The starting design was an antibody Fv, with heavy (HC) and light (LC) chains, directed at the sulfurtransferase-like selenium metabolism protein YedF from Bacillales. All structures and binding outcomes here were predicted by computation, and none was measured.

Target: MVIDYTLDLRGEPCPFPVIYSLETLKDMKKGEVLQVIADCPASFKNVPEEVVKHGYTLAKEPYKDGQDLYFFIQV

Starting design: VH: QVQLVQSGAEVKKPGASVKVSCKAFGYTSTYFAIHWVRQAPGQGLEWVGWIRIVSGRTNYAQKFQGRVTMTRDTSISTAYMELSRLRSDDTAVYYCARGDPKFGSLDIWGQGTMVTVSS VL: DIQMTQSPSSVSASVGDRVTIACRASESIGNELNWYQQRPGKAPQLLIYAASRLASGVPSRFSGSGSGTDFTLTINSLQPEDFATYYCQQANNGRLTFGGGTKLEIK

The predicted pose of the binder on its target:
């Protein structure tokens, strides 16, 4: 899997990881992959749900590394 | 439409401090970051640093560490840059710019604030 | 920090010409390279982001290309309003560095 862009949102409170991810995704080209890193716990559920609701897909299952949350979203 | 409006020109003596404001109009509470960029007369652009608007986290260029402080007041949609221990080579136009989460780009710029440091 | 080397420092060209401006990073930055136009007496404006994507409202005569360390801004069919200084900028690790600028003078 090729990651085209990384968006590091650690330190940002919920729901801003969702908001910022959606703003980034709408300017990306079809087929590109955005890696998102966050540490607000609700993001683990909310980021995947909202990006899928907006028509994007998950290129890889989200995972945790300590408090850090990793997402891979394909346009 | 989103706009950034900066405080007026400042004339300072060496050793003083300056605080420049940058007020955002049009739904600024969801901005990712405000960057500060300066330009000495006849020179290129120089990044000073950024502040993330919601969290208040900052990142400063190494050249300005220890002399710059960036803050914000979200209740009035305003970001601030304070530069201390001014010297003549700090004379420049200071811009604020909206930092978009995508690609590290600066998509909206303030009009600039001229800061003159003269002995 | 990553250093950005921009060339040429100035160029003179005629209306209708094709102009190319180069930007080189001291290490690979992928495609996290942005271009700005600054007209005399004005704030800079975003022209191109992510190496090749036109910002909103930017005419199609502007294009960007490159990845890694070598990037190019091209202006096809130069217009009088394109008289300006152009800057490249990288955002590695969220820390920004600008190139030295290229002044484009219209004959």
């Amino acid at each position: 899997m090729v990651i085209d862009y990384t968006l590091d949102l650690r330190g940002e409170p919920c729901p801003f990881p969702v908001i910022y991810s959606l703003e980034t995704l709408k300017d990306m080209k079809k087929g590109e992959v955005l890696q998102v890193i966050a540490d607000c716990p609700a993001s683990f559920k909310n980021v995947p749900e909202e990006v899928v609701k907006h028509g994007y897909t998950l290129a890889k299952e989200p995972y945790k590394d300590g408090q850090d949350l990793y997402f891979f979203i394909q346009v | 439409q989103v706009q950034l409006v900066q405080s007026g020109a400042e004339v300072k003596k060496p050793g003083a401090s300056v605080k420049v404001s940058c007020k955002a109009f049009g739904y600024t509470s969801t901005y990712f970051a405000i960057h500060w960029v300066r330009q000495a007369p006849g020179q290129g652009l120089e990044w000073v640093g950024w502040i993330r608007i919601v969290s208040g986290r900052t990142n400063y260029a190494q050249k300005f560490q220890g002399r710059v402080t960036m803050t914000r007041d979200t209740s009035i949609s305003t970001a601030y840059m304070e530069l201390s221990r001014l010297r003549s080579d700090d004379t420049a136009v200071y811009y604020c710019a909206r930092g978009d989460p995508k690609f590290g780009s600066l998509d909206i710029w303030g009009q600039g604030t001229m800061v003159t440091v003269s002995s | 920090d990553i250093q950005m080397t921009q060339s040429p420092s100035s160029v003179s060209a005629s209306v209708g010409d094709r102009v190319t401006i180069a930007c080189r990073a001291s290490e690979s930055i992928g495609n996290e390279l942005n271009w700005y136009q600054q007209r005399p007496g004005k704030a800079p404006q975003l022209l191109i982001y992510a190496a090749s994507r036109l910002a909103s409202g930017v005419p199609s005569r502007f294009s960007g290309s490159g990845s890694g360390t070598d990037f190019t801004l091209t202006i096809n069919s130069l217009q009088p309003e394109d008289f300006a200084t152009y800057y490249c900028q990288q955002a590695n690790n969220g820390r920004l560095t600008f190139g030295g600028g290229t002044k484009l003078e219209i004959k």

Numbering runs sequentially along each chain and follows no antibody scheme. The second HC binding loop met the target's Asp8 to Phe16 stretch, with HC Arg52 and Ser55 both engaging target Glu12. The first and third HC loops lay against helical target residues Tyr20 and Asp27, while the LC reached target Tyr5, Asp27, Lys29 and Glu32. Each variant was built on and compared with the baseline, the best design so far.

## Variant 1: HC R52K

HC Arg52 formed a salt bridge with target Glu12 and a hydrogen bond to the backbone of target Asp8. Carrying R52K, the Fv was probably a far weaker binder than the baseline, and it found no reliable pose. Lysine kept the charge, so arginine's reach and branched hydrogen-bonding group likely mattered.

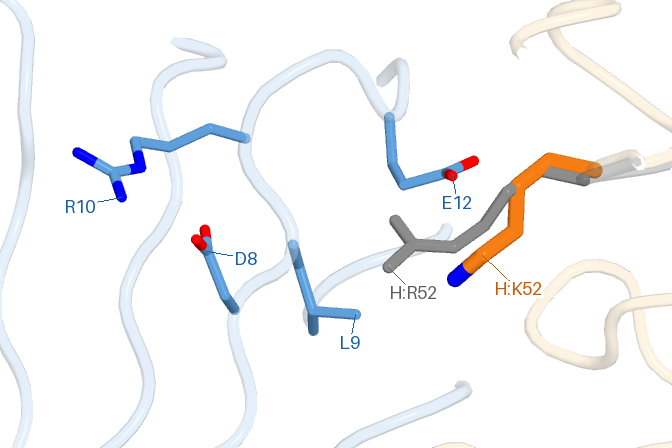
HC R52K overlaid on the baseline pose, with the old side chain gray, the new one orange, and target Asp8, Leu9, Arg10 and Glu12 blue. Only one of the repeated predictions is pictured each time, with dashes for its possible hydrogen bonds; some don't hold up in repeat predictions, and the text doesn't count them.

## Variant 2: HC R52L, LC Y49S

Leucine replaced the same arginine, and serine replaced framework residue LC Tyr49, which grazed target Asp27. As a result, much predicted affinity was lost. The complex could not be placed with confidence. Leucine cannot make arginine's polar bonds, though the LC substitution may have contributed.

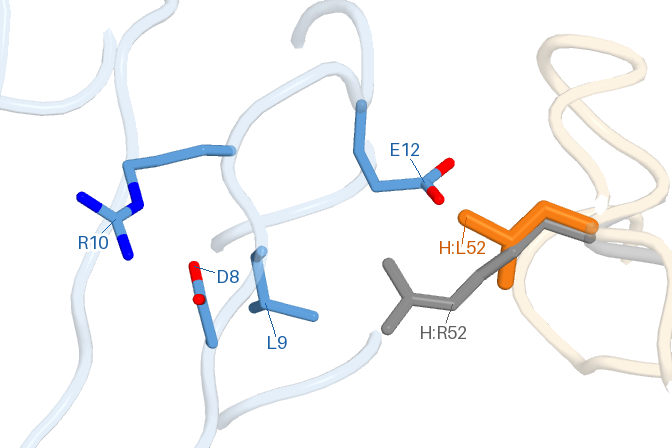
HC R52L overlaid on the baseline pose, near target Asp8, Leu9, Arg10 and Glu12.

## Variant 3: HC S55G

HC Ser55 hydrogen-bonded to target Glu12. Due to S55G, the modelled interaction was severely undermined, and no dependable pose emerged. Glycine removed the hydroxyl and may also have loosened the loop.

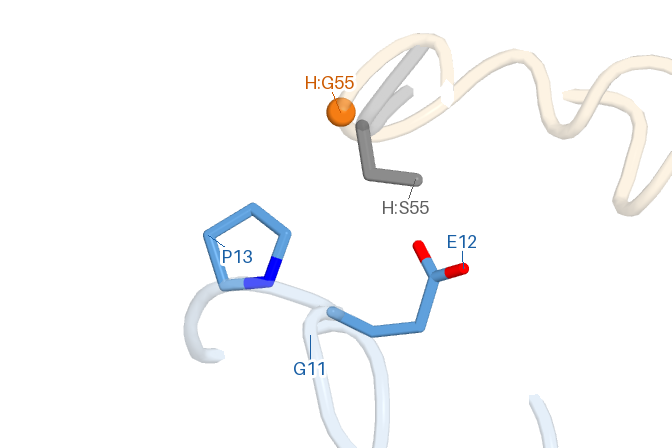
HC S55G overlaid on the baseline pose, near target Gly11, Glu12 and Pro13.

## Variant 4: HC Y31F, LC N31K

HC Tyr31 made a backbone hydrogen bond to target Tyr20, and LC Asn31 rested against target Tyr5. Carrying both substitutions, the Fv was predicted to bind more strongly, and it became the baseline.

HC Phe31 lay against target Tyr20 and Glu23. LC Lys31 kept the Tyr5 contact, formed salt bridges with target Asp4 and Glu32, and paired its backbone with that of Asp4. A cation plausibly suited this acidic patch, but neither substitution was tested alone.

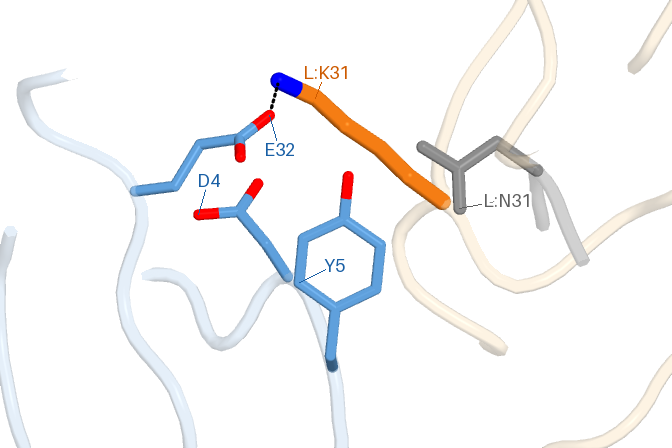
LC N31K with target Asp4, Tyr5 and Glu32.

## Variant 5: HC K102L, LC I29V

HC Lys102 touched target Thr24 and formed a salt bridge with Asp27, while LC Ile29 brushed target Asp4. As a result of the two substitutions, predicted affinity was gained, and both were carried forward.

HC Leu102 settled against target Tyr5 and Thr24, LC Val29 stayed peripheral, and HC Val54 lost contact with target Phe16. Nonpolar packing may have outweighed the lost salt bridge, although the valine's share was unknown.

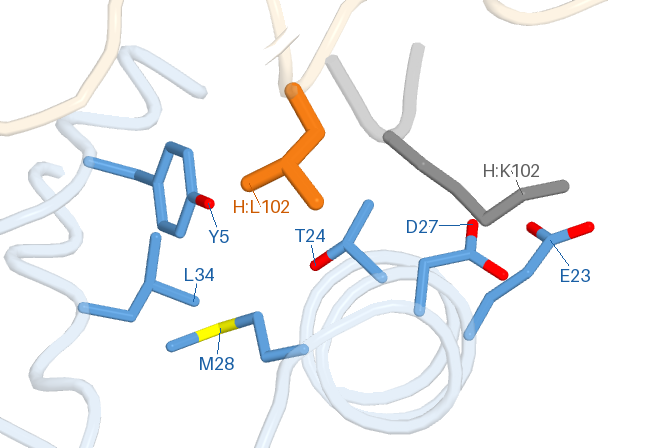
HC K102L with target Tyr5, Thr24, Asp27 and Met28.

## Variant 6: HC R52E/R57N

HC Arg52 still held target Asp8 and Glu12. HC Arg57 formed a salt bridge with Asp8 and bonded to the backbone of target Arg10, despite their like charges. Due to R52E/R57N, the computed interaction was badly undermined, leaving no trustworthy pose. Removing two cations and adding a carboxylate probably turned attraction to these acidic residues into repulsion.

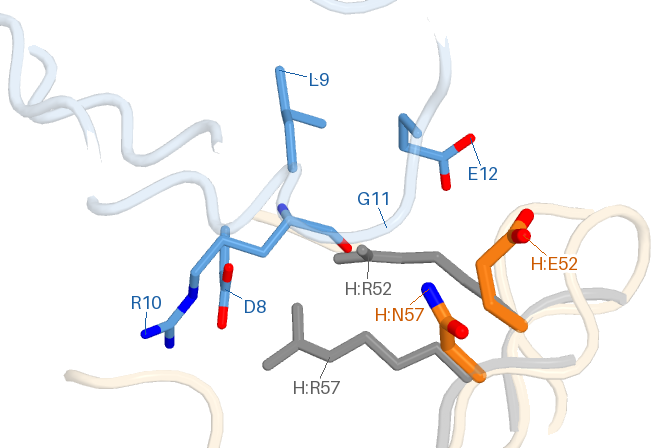
HC R52E/R57N overlaid on the baseline pose, beside target Asp8 through Glu12.

## Variant 7: LC N93R

LC Asn93 made a backbone hydrogen bond to target Thr6. Carrying N93R, the Fv was expected to bind more strongly, and it became the baseline.

LC Arg93 leaned on Thr6, while HC Val54, Arg57 and Pro101 gained contacts with target Phe16, Glu12 and Thr24, respectively. The longer side chain may have covered the strand better and subtly reseated the Fv.

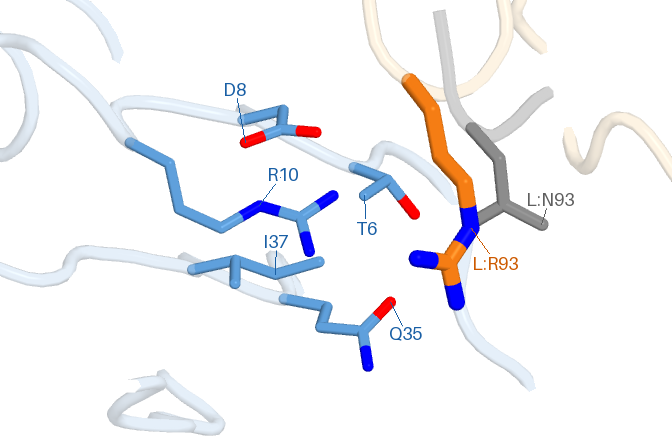
LC N93R with target Thr6, Asp8, Arg10, Gln35 and Ile37.

## Variant 8: LC N92R

LC Asn92 only skimmed target Thr6. As a result of N92R, computed affinity rose, and the substitution was kept.

LC Arg92 lay along target Ile3 and Thr6 and hydrogen-bonded to the Ile3 backbone. LC Glu32 gained a hydrogen bond to Thr6, and HC Leu102 reached target Asp27. A fuller grip on the target's N-terminal segment apparently outweighed HC contacts lost at target Phe16, Ile19 and Glu23.

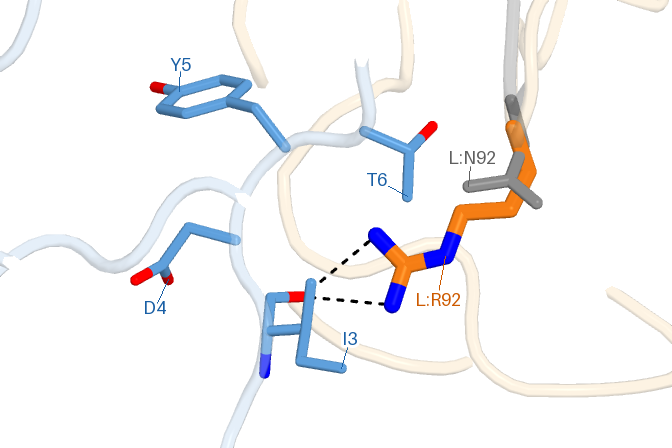
LC N92R with target Ile3, Asp4, Tyr5 and Thr6.

## Variant 9: HC L102D

HC Leu102 nestled among target Tyr5, Thr24, Asp27 and Met28. Due to L102D, the predicted interaction was greatly undermined. The aspartate packed only against Thr24 and brought its charge close to Asp27, so lost nonpolar contact and repulsion were both likely costs.

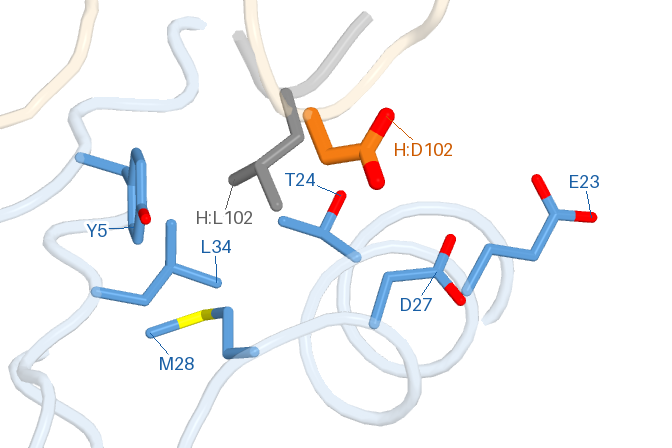
HC L102D with target Tyr5, Thr24, Asp27 and Met28.

## Variant 10: LC R92S

LC Arg92 contacted target Ile3 and Thr6. Carrying R92S, the Fv was predicted to be a far weaker binder. Serine scarcely reached Thr6 and lost Ile3, and the return of HC contacts with target Phe16, Ile19 and Glu23 did not compensate. Like asparagine, it was probably too short.

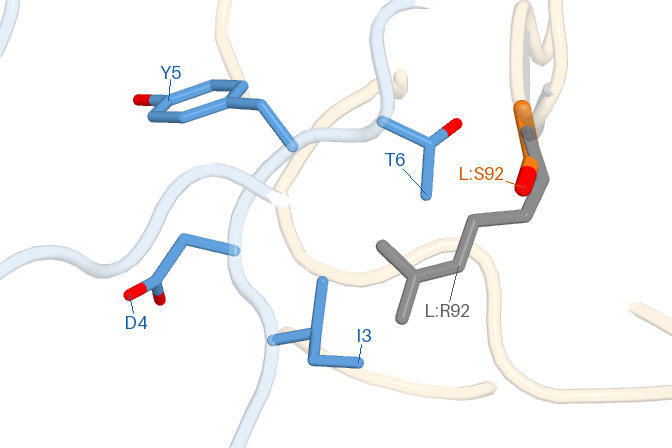
LC R92S with target Ile3, Asp4, Tyr5 and Thr6.

## Variant 11: HC P101R, LC R93H

HC Pro101 sat against target Thr24, and LC Arg93 met target Thr6 through packing and a backbone hydrogen bond. As a result of the substitutions, predicted affinity was lost.

HC Arg101 gained a salt bridge with target Glu23 but left Thr24, and LC His93 kept only the backbone bond. Lost packing or loss of proline's rigidity may have outweighed the new ion pair, but the two effects could not be separated.

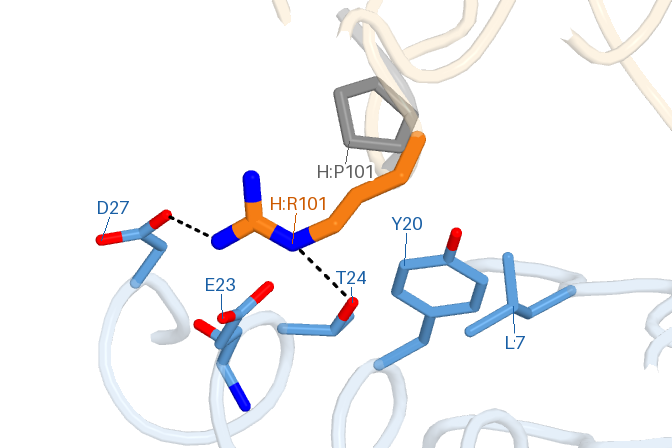
HC P101R with target Tyr20, Glu23, Thr24 and Asp27.

## Variant 12: HC R57G, LC G94A

HC Arg57 now lightly touched target Arg10, Gly11 and Glu12, and LC Gly94 grazed target Thr6. Due to this pair of substitutions, the modelled interaction was sharply undermined.

Neither new residue kept a steady contact, and LC Glu32 and Arg92 lost their hold on Thr6. The slight original contacts hardly explained so large a drop. Adding or removing a glycine may have reshaped either loop.

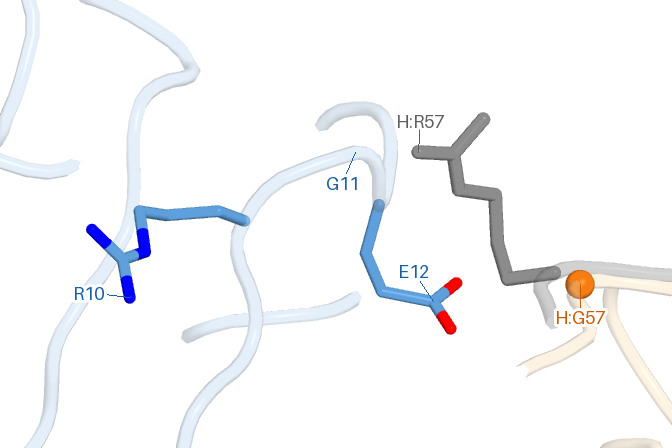
HC R57G with target Arg10, Gly11 and Glu12.

## Variant 13: HC L102I

HC Leu102, lying between target Tyr5 and the Thr24 to Met28 stretch, was exchanged for its isomer. Carrying L102I, the Fv was expected to bind more weakly. Isoleucine kept Tyr5 and Thr24 but lost target Asp27 and Met28, suggesting that branching nearer the backbone fitted less well.

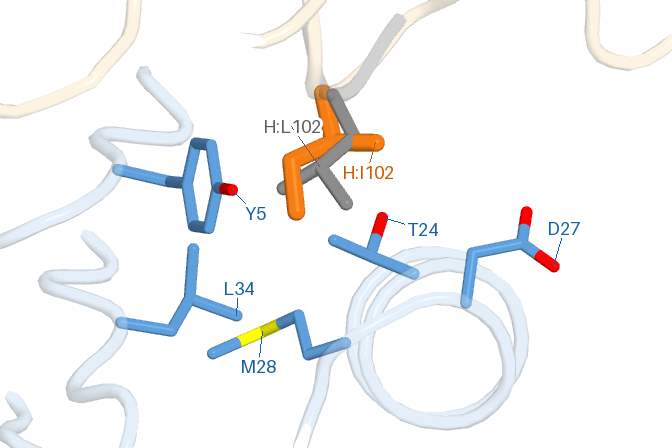
HC L102I with target Tyr5, Thr24, Asp27, Met28 and Leu34.

## Variant 14: HC R57K

HC Arg57 made only glancing contact with the target's Arg10 to Glu12 loop. With R57K, predicted affinity was essentially neither gained nor lost, and the baseline kept arginine. Lysine rested against target Gly11 and Glu12, so either long cation seemed adequate here, unlike at HC 52.

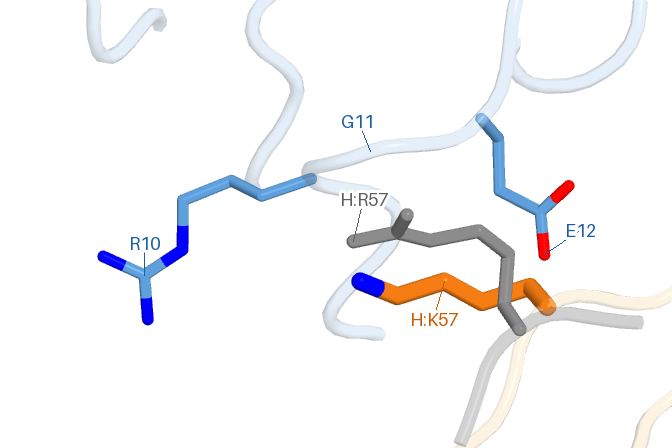
HC R57K with target Arg10, Gly11 and Glu12.

## Variant 15: HC S55Q, LC R53K

HC Ser55 hydrogen-bonded to target Glu12. LC Arg53 bonded to the backbone of target Asp27, lay against Lys29 and formed a salt bridge with target Glu32. Due to the substitutions, the predicted interaction was undermined.

HC Gln55 touched target Phe16 instead, and LC Lys53 merely brushed Lys29. Both sites lost polar bonds, and either could have accounted for the decline.

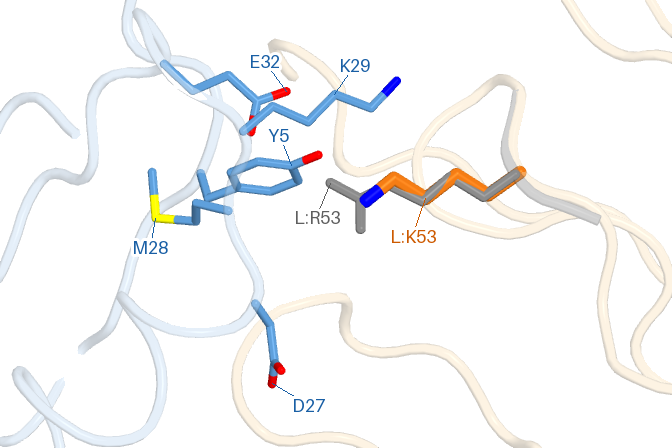
LC R53K with target Asp27, Lys29 and Glu32.

## What the predictions favored

Variant 8 was the best design overall, with far better predicted binding than the start. It carried HC Y31F/K102L and LC I29V/N31K/N92R/N93R.

Final design: VH: QVQLVQSGAEVKKPGASVKVSCKAFGYTSTFFAIHWVRQAPGQGLEWVGWIRIVSGRTNYAQKFQGRVTMTRDTSISTAYMELSRLRSDDTAVYYCARGDPLFGSLDIWGQGTMVTVSS VL: DIQMTQSPSSVSASVGDRVTIACRASESVGKELNWYQQRPGKAPQLLIYAASRLASGVPSRFSGSGSGTDFTLTINSLQPEDFATYYCQQARRGRLTFGGGTKLEIK

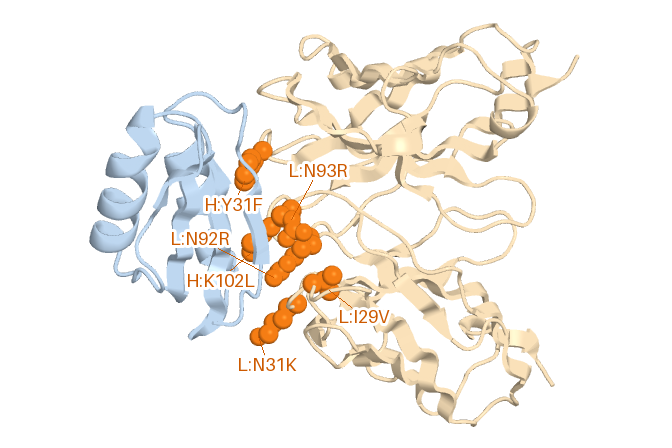
The final complex, with the target pale blue, the binder pale orange and side chains that differ from the start as orange spheres.

Around target Asp8 and Glu12, the predictions favored arginine at HC 52, serine at HC 55, and arginine or lysine at HC 57. Between target Tyr5 and the helix they favored leucine at HC 102, with HC Phe31, Pro101 and Phe103 supplying further nonpolar contact.

Along target Ile3 to Thr6, arginines at LC 92 and 93 each improved predicted binding, and LC Glu32 hydrogen-bonded to Thr6. LC Lys31 and Arg53 offered positive charge to target Glu32, though both positions were changed only in paired substitutions.

The predictions argued against replacing HC Arg52, removing the hydroxyl at HC 55, placing an acidic or beta-branched residue at HC 102, or shortening LC Arg92. Less certainly, they disfavored adding glycine at HC 57 or removing it at LC 94. At the key positions, reach and shape appeared to matter alongside charge and hydrophobicity.